Mutating a minibinder against a Hoyosella formyltransferase

The surface in question is a patch of strands, loops and a short helical stretch, where aromatic and aliphatic side chains lie among charged ones. It belongs to phosphoribosylglycinamide formyltransferase from Hoyosella, possibly shown here as a single domain. Every structure and outcome below comes from computer prediction, with nothing measured in an assay.

Target: MVAHPRMYTDSDPWLSEIRDIALSLPEAAEVEAWGRPTFRAKKMFGIYNGSLSDRLSLEFRPELSESEALRQDPRIFVPPYTGAYGWLALDLLVETPDLQEIAELLEASYRLGALKRMIRALDER

Starting binder, 66 residues: RELTIEDEGKIEAALALFNEEYPEVTEEQRREQREELKRLFRESFTQEEEIKALDKMRKRWKKLLQ

Folding the sequences together gives this model.
């Protein structure tokens, strides 16, 4: 099997900050897939599309209650493939991202797939 | 058309999501799914056609795994 070429560098915009946020979540790990950092616990909850990809962005699973509002945000778009599975993406270049907002999006995405023990660990912090 | 590196990344993302729904998929089956998506993507020239290709693969494999 031919390995996917890297679509990012470790110095890409906001990657260090996104890693810090994602990996702080209980049992979260980074797994490189499709040339991209992906963030997983029980399920994948984040995908970083780097500077060598089509669009510098962070993909996440939206909470159902927030999906409509997020779709109206000009920084948010439906990614071409994972969008069929309900994922949304935050464009990281059109405006300077708010790291607290990214943390909220990633935590919400994480909670949609996390086990109860993971959610308890997060809530007890 | 010819498949790009970005097309291969899109295909692998779709397979990873399918594997979350159907963890019993074997490595052999995943290879078959990959080749099916590559074939479909070679004939897809718009984003809409690519999304339909993903849906076609997903629907076929859901039936096969029932």
């Amino acid at each position: 099997m031919v390995a996917h070429p890297r679509m990012y560098t470790d110095s890409d915009p906001w990657l260090s900050e996104i890693r810090d946020i994602a990996l702080s979540l209980p049992e979260a790990a980074e797994v490189e897939a499709w040339g991209r950092p992906t963030f997983r616990a029980k399920k994948m909850f984040g995908i970083y599309n780097g500077s060598l990809s089509d669009r510098l962005s962070l993909e996440f699973r939206p909470e159902l209650s927030e999906s409509e509002a997020l779709r109206q945000d000009p920084r948010i778009f439906v990614p071409p493939y994972t969008g069929a599975y309900g994922w949304l993406a935050l464009d990281l270049l059109v405006e300077t991202p708010d790291l607290q907002e990214i943390a909220e999006l990633l935590e919400a995405s994480y909670r949609l797939g996390a086990l109860k023990r993971m959610i308890r660990a997060l809530d007890e912090r | 058309r010819e498949l790009t590196i970005e097309d291969e990344g899109k295909i692998e993302a779709a397979l990873a999501l399918f594997n979350e729904e159907y963890p019993e998929v074997t490595e052999e089956q995943r290879r078959e799914q990959r080749e099916e998506l590559k074939r479909l993507f070679r004939e897809s020239f718009t984003q809409e056609e690519e999304i339909k290709a993903l849906d076609k693969m997903r629907k076929r494999w859901k039936k096969l795994l029932q």

Mutations are always in the binder. Each trial is made on the working design, the best so far, and compared with it. At first this is the starting binder, which the prediction cannot place reliably on the target.

1. Q: What follows from G9I, in helix 1? A: The variant is predicted to bind worse. Isoleucine adds a branched hydrocarbon where there was no side chain, but neither version docks convincingly, so contacts cannot explain the result. The starting binder stays.

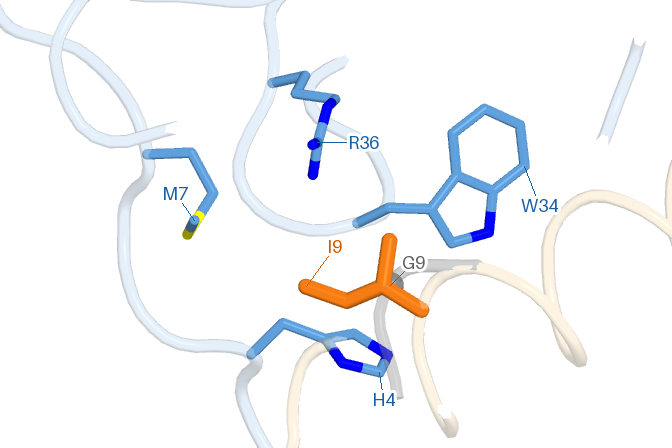
G9I near target H4, M7, W34 and R36, with the old side chain gray, the new one orange and target residues blue. Each close-up shows one of several predicted models, with close polar atoms joined by dashes; the text counts only contacts that most of the models share.

2. Q: How does E12R, a charge reversal in helix 1, fare? A: Predicted affinity decreases. The binder's placement is uncertain with either charge, so the loss cannot be traced to any target residue. The mutation is dropped.

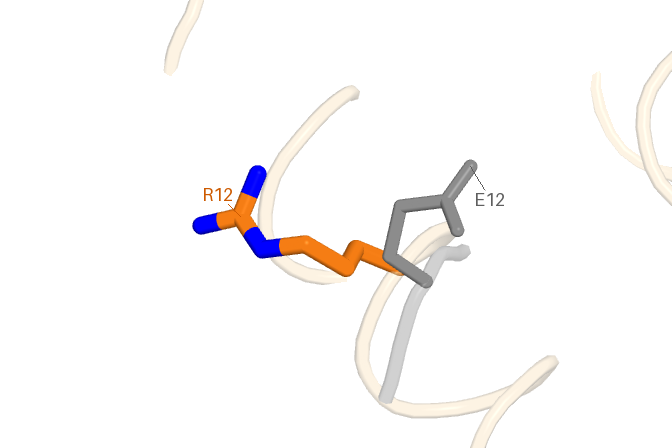
E12R, with the old binder laid onto the new pose and no target residue close enough to draw.

3. Q: What happens when A14K and A16L enlarge two alanines of helix 1? A: The pair gives a predicted loss and is discarded. There is still no dependable pose in which to judge the added charge or the added hydrophobic bulk.

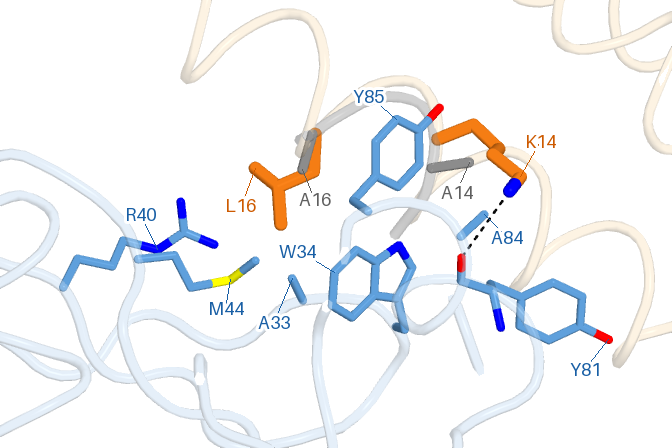
A14K and A16L with nearby target residues, including W34, M44, Y81 and Y85.

4. Q: What is the effect of E12F in helix 1 together with F45R in a loop? A: They are predicted to impair binding. One trades a charge for an aromatic ring and the other does the reverse, but the complex remains too uncertain to suggest a cause. Neither is kept.

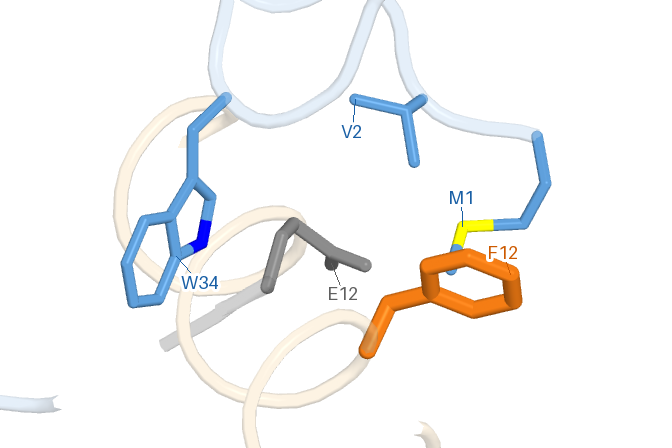
E12F with target M1, V2 and W34.

5. Q: How does the binder respond to A13I and L17I, both in helix 1? A: Predicted affinity increases greatly, and a credible pose appears. I13 rests against target R36, M44 and I47, while I17 meets target M44, T82, Y85 and W87. A helical turn apart, the isoleucines form a hydrophobic ridge that plausibly anchors the helix around target M44. Their separate contributions are unknown, and both enter the working design.

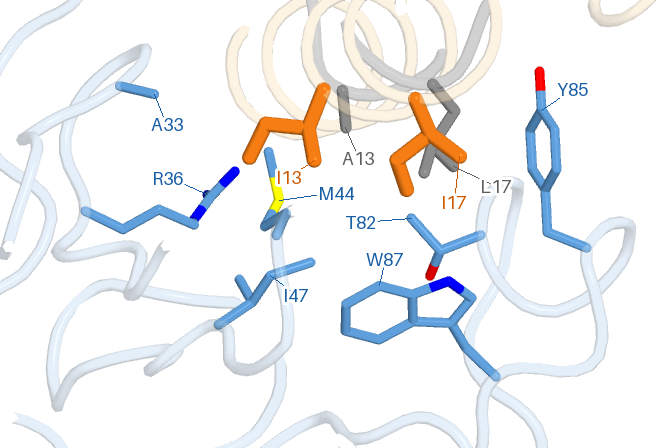
A13I and L17I with target A33, R36, M44, I47, T82, Y85 and W87.

6. Q: What comes of E8L and I17F in helix 1? A: The result is a large predicted loss. Position 8 has no lasting contact before or after. F17 retains target T82, Y85 and W87 but loses M44, and the binder shifts, its E6 leaving target S53 and D54 as other contacts form around Y81. The ring may fit less well than isoleucine, though E8L could contribute. Both are dropped.

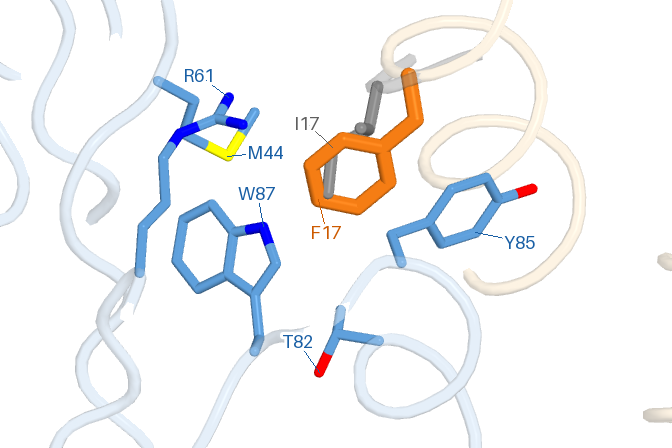
I17F with target M44, R61, T82, Y85 and W87.

7. Q: How do the conservative helix 1 mutations E8Q and E20D compare? A: Predicted affinity is about unchanged. Position 8 still has no regular partner. Like E20, D20 lies against target K43 and hydrogen-bonds to the M44 backbone, and it adds a salt bridge to target R40. Either acid seems to suit this basic area, but the pair brings no net advantage and is not adopted.

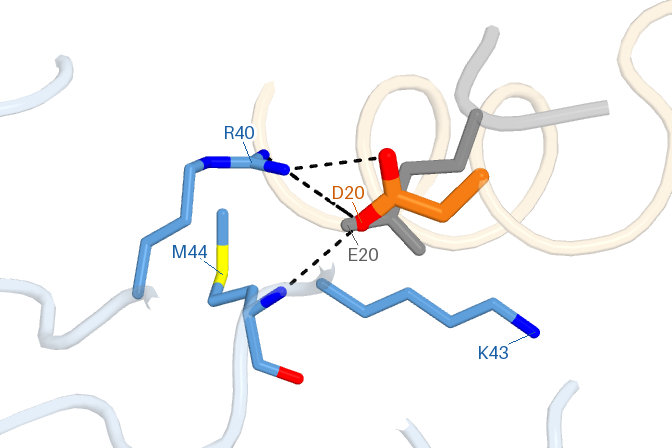
E20D with target R40, K43 and M44.

8. Q: What results from I11F and I17Y in helix 1, plus E50W in helix 3? A: This variant is predicted to bind worse. F11 keeps I11's contact with target Y81. Y17 holds target M44, Y85 and W87, exchanging T82 for a hydrogen bond to R61. W50 gives up target Y81 and only grazes V78 and P79, while binder E20 loses target K43 and M44. The added bulk may unsettle the fit, though no single ring can be blamed. None is retained.

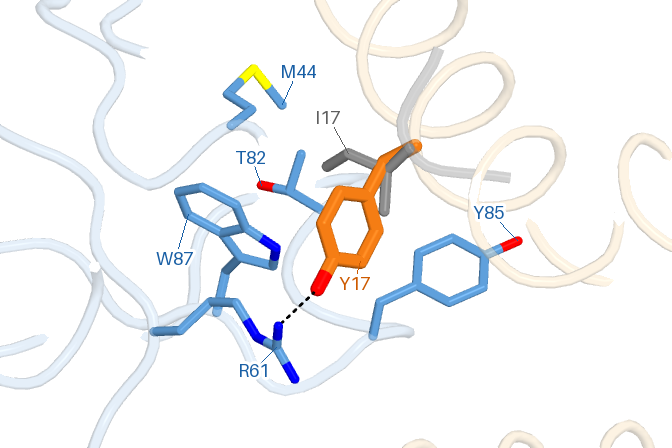
I17Y with target M44, R61, T82, Y85 and W87.

9. Q: What does Q47R do in helix 3? A: It makes little predicted difference. The side chain moves from target V78 to F77, finding no partner for its charge. Elsewhere, binder E21 gains a salt bridge to target K43 and binder L54 loses target Y85, so the changes may cancel. The working design keeps Q47.

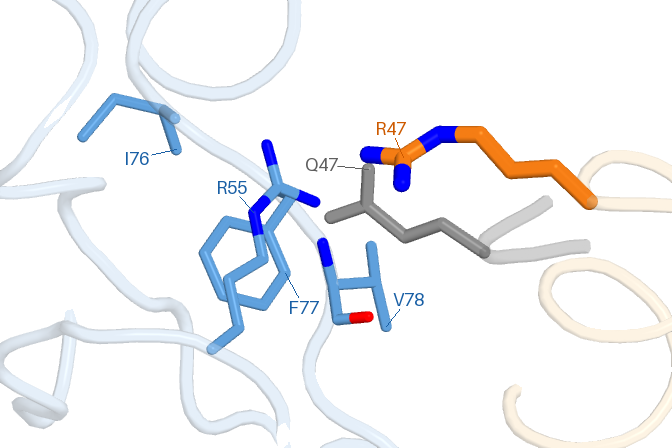
Q47R with target R55, I76, F77 and V78, the old binder laid onto the new pose.

10. Q: How does L54F, in helix 3, fare? A: It is predicted to improve binding. Both side chains sit against target A84 and Y85, so no new partner explains the gain. The broader ring may simply cover this nonpolar surface more fully. F54 joins the working design.

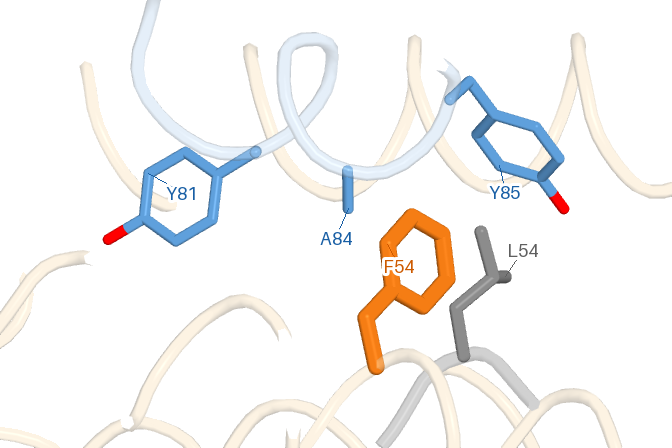
L54F with target Y81, A84 and Y85.

11. Q: What follows from I5L, K10N and I17F, all in helix 1? A: Predicted affinity decreases sharply, and the pose becomes unreliable. I5 had rested on target H4 and P5, and I17 on M44, Y85 and W87. K10 had lain against target R36 and Y81, hydrogen-bonded to the P80 backbone and formed a salt bridge with E59, which a short, neutral asparagine cannot supply. Any of these changes could matter, and all are discarded.

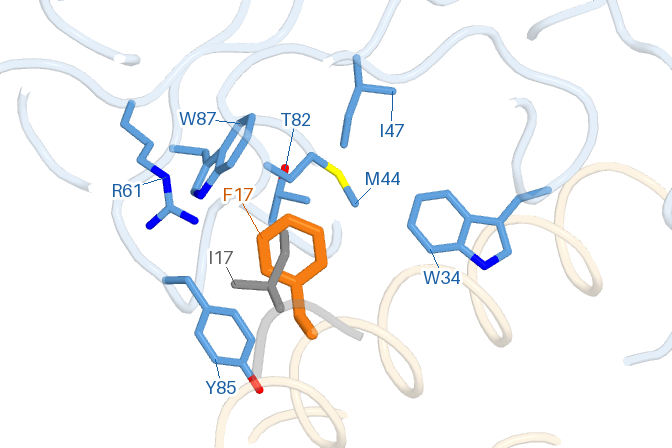
I17F amid target residues including M44, R61, Y85 and W87.

12. Q: What is the effect of I5G and D7H, early in helix 1? A: The binder is predicted to bind much worse. G5 keeps the backbone hydrogen bond to target H4 but has no side chain to lay against H4 and P5. H7 only brushes target Y81, to which D7 hydrogen-bonded. Lost packing, the lost bond or glycine's tendency to loosen helices could each contribute. Neither mutation is kept.

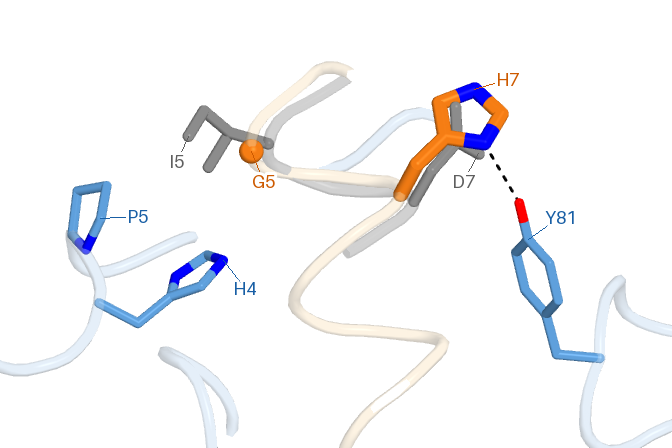
I5G and D7H with target H4, P5 and Y81.

13. Q: What happens with E20W, R34M and E50R, in helices 1, 2 and 3 respectively? A: They bring a large predicted loss, leaving no trustworthy pose. E20 had engaged target K43, the M44 backbone and, through a salt bridge, R61. E50 had contacted target P80 and Y81, whereas R34 had no consistent partner. Replacing the two interface acids is the likelier cause, although the trial cannot separate the three mutations. All are dropped.

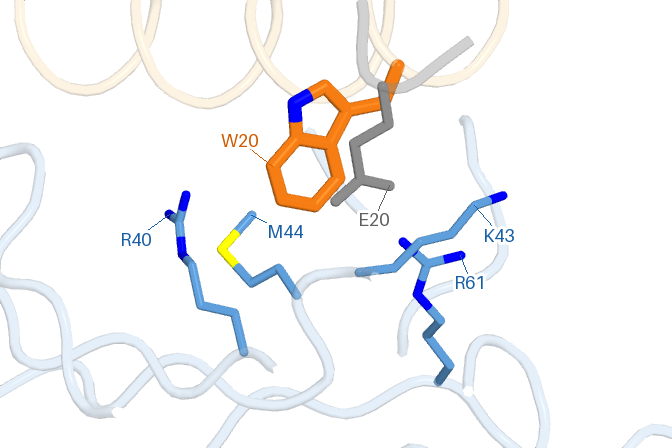
E20W with target R40, K43, M44 and R61.

14. Q: What comes of D7E in helix 1 with Q47E and R58L in helix 3? A: The set is predicted to impair binding severely. E7 loses the hydrogen bond to target Y81, and E47 the one to the target V78 backbone, leaving each in only marginal contact. L58 lies against target Y85 as R58 did. Binder I13 also parts from target M44, so the damage may be spread across the interface. The working design stands.

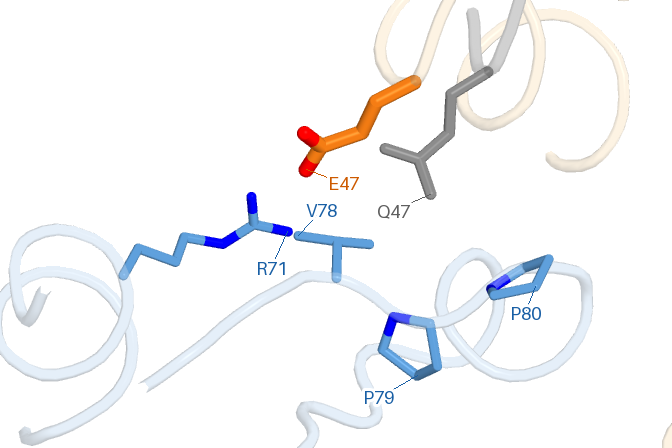
Q47E with target R71, V78, P79 and P80.

15. Q: How does the helix 3 combination Q47R, D55N and R58I compare? A: It yields a predicted gain. R47 leaves target V78 for a salt bridge with target D54. N55 touches target A84, where D55 had no stable contact, and I58 covers A84 as well as Y85. Binder D7 loses its hydrogen bond to target Y81, so that bond seems dispensable. Q47R alone changed little in trial 9, suggesting that any benefit from it depends on its companions or on F54. All three are carried forward.

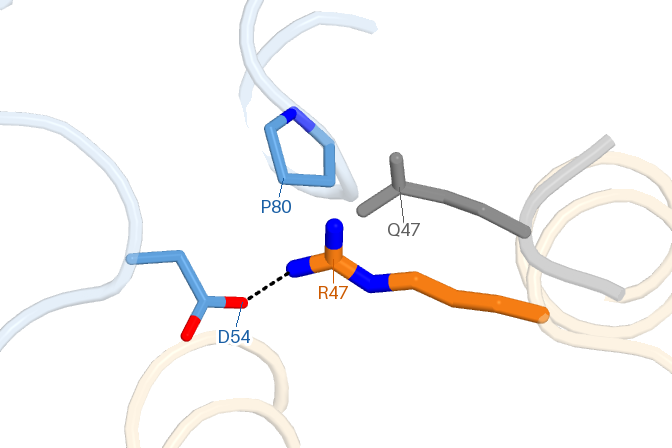
Q47R with target D54 and P80.

16. Q: What results from I11K in helix 1 and R47Y in helix 3? A: Predicted affinity decreases steeply. K11 still touches target Y81 but places a charge where a hydrocarbon was. Y47 trades the salt bridge with target D54 for contact with P80 and Y81. Binder K10 also comes close to the like charge of target R36, and F54 loses target A84. Poorer electrostatics may be responsible, and neither mutation is kept.

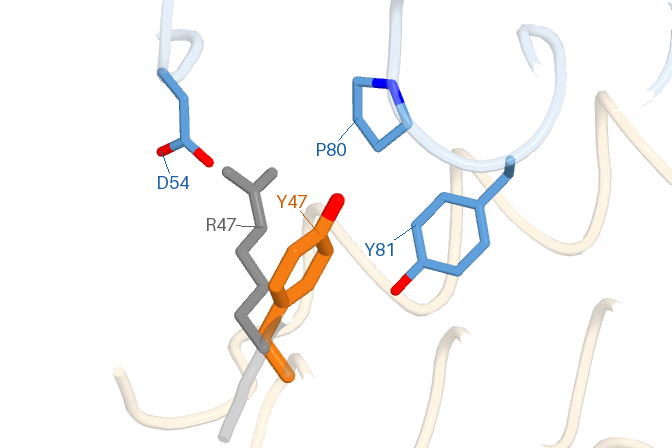
R47Y with target D54, P80 and Y81.

The best design overall is that of trial 15, carrying A13I, L17I, Q47R, L54F, D55N and R58I. It has a confidently modelled interface and is predicted to bind far better than the start.

Final binder: RELTIEDEGKIEIALAIFNEEYPEVTEEQRREQREELKRLFRESFTREEEIKAFNKMIKRWKKLLQ

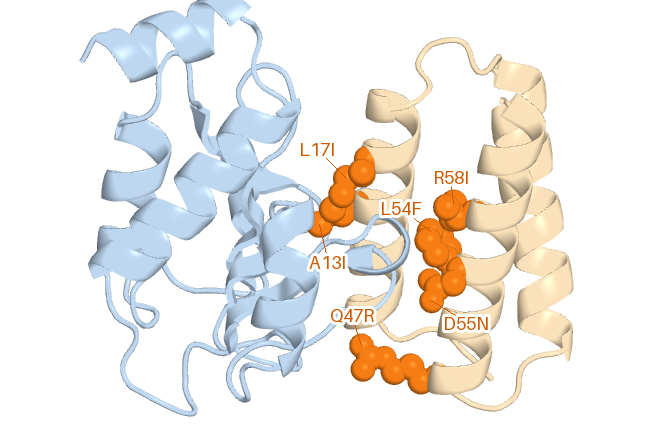
The final complex, with the target pale blue, the binder pale orange and side chains that differ from the start as orange spheres.

On this target, the predictions favor a hydrophobic center on binder helix 1, with isoleucines at 13 and 17 against target M44, I47, Y85 and W87. On helix 3 they favor phenylalanine at 54, beside target A84, the only gain traced to a single mutation. N55 and I58 extend that coverage, though their support comes as a group with R47. Binder I5 lies on target H4 and P5, and I11 on target Y81.

Around this center, the favored design pairs opposite charges: binder E6 with target R36, K10 with target E59, R47 with target D54, and E20 and E21 with the target's K43 and R61 area. Aspartate also appears tolerated at binder position 20.

The predictions disfavor variants with an aromatic ring at binder position 17, glycine at 5, lysine at 11, or loss of the charge at 10 or 20. Each was tried only alongside other mutations, so these are cautions about what to avoid, with the individual causes unresolved.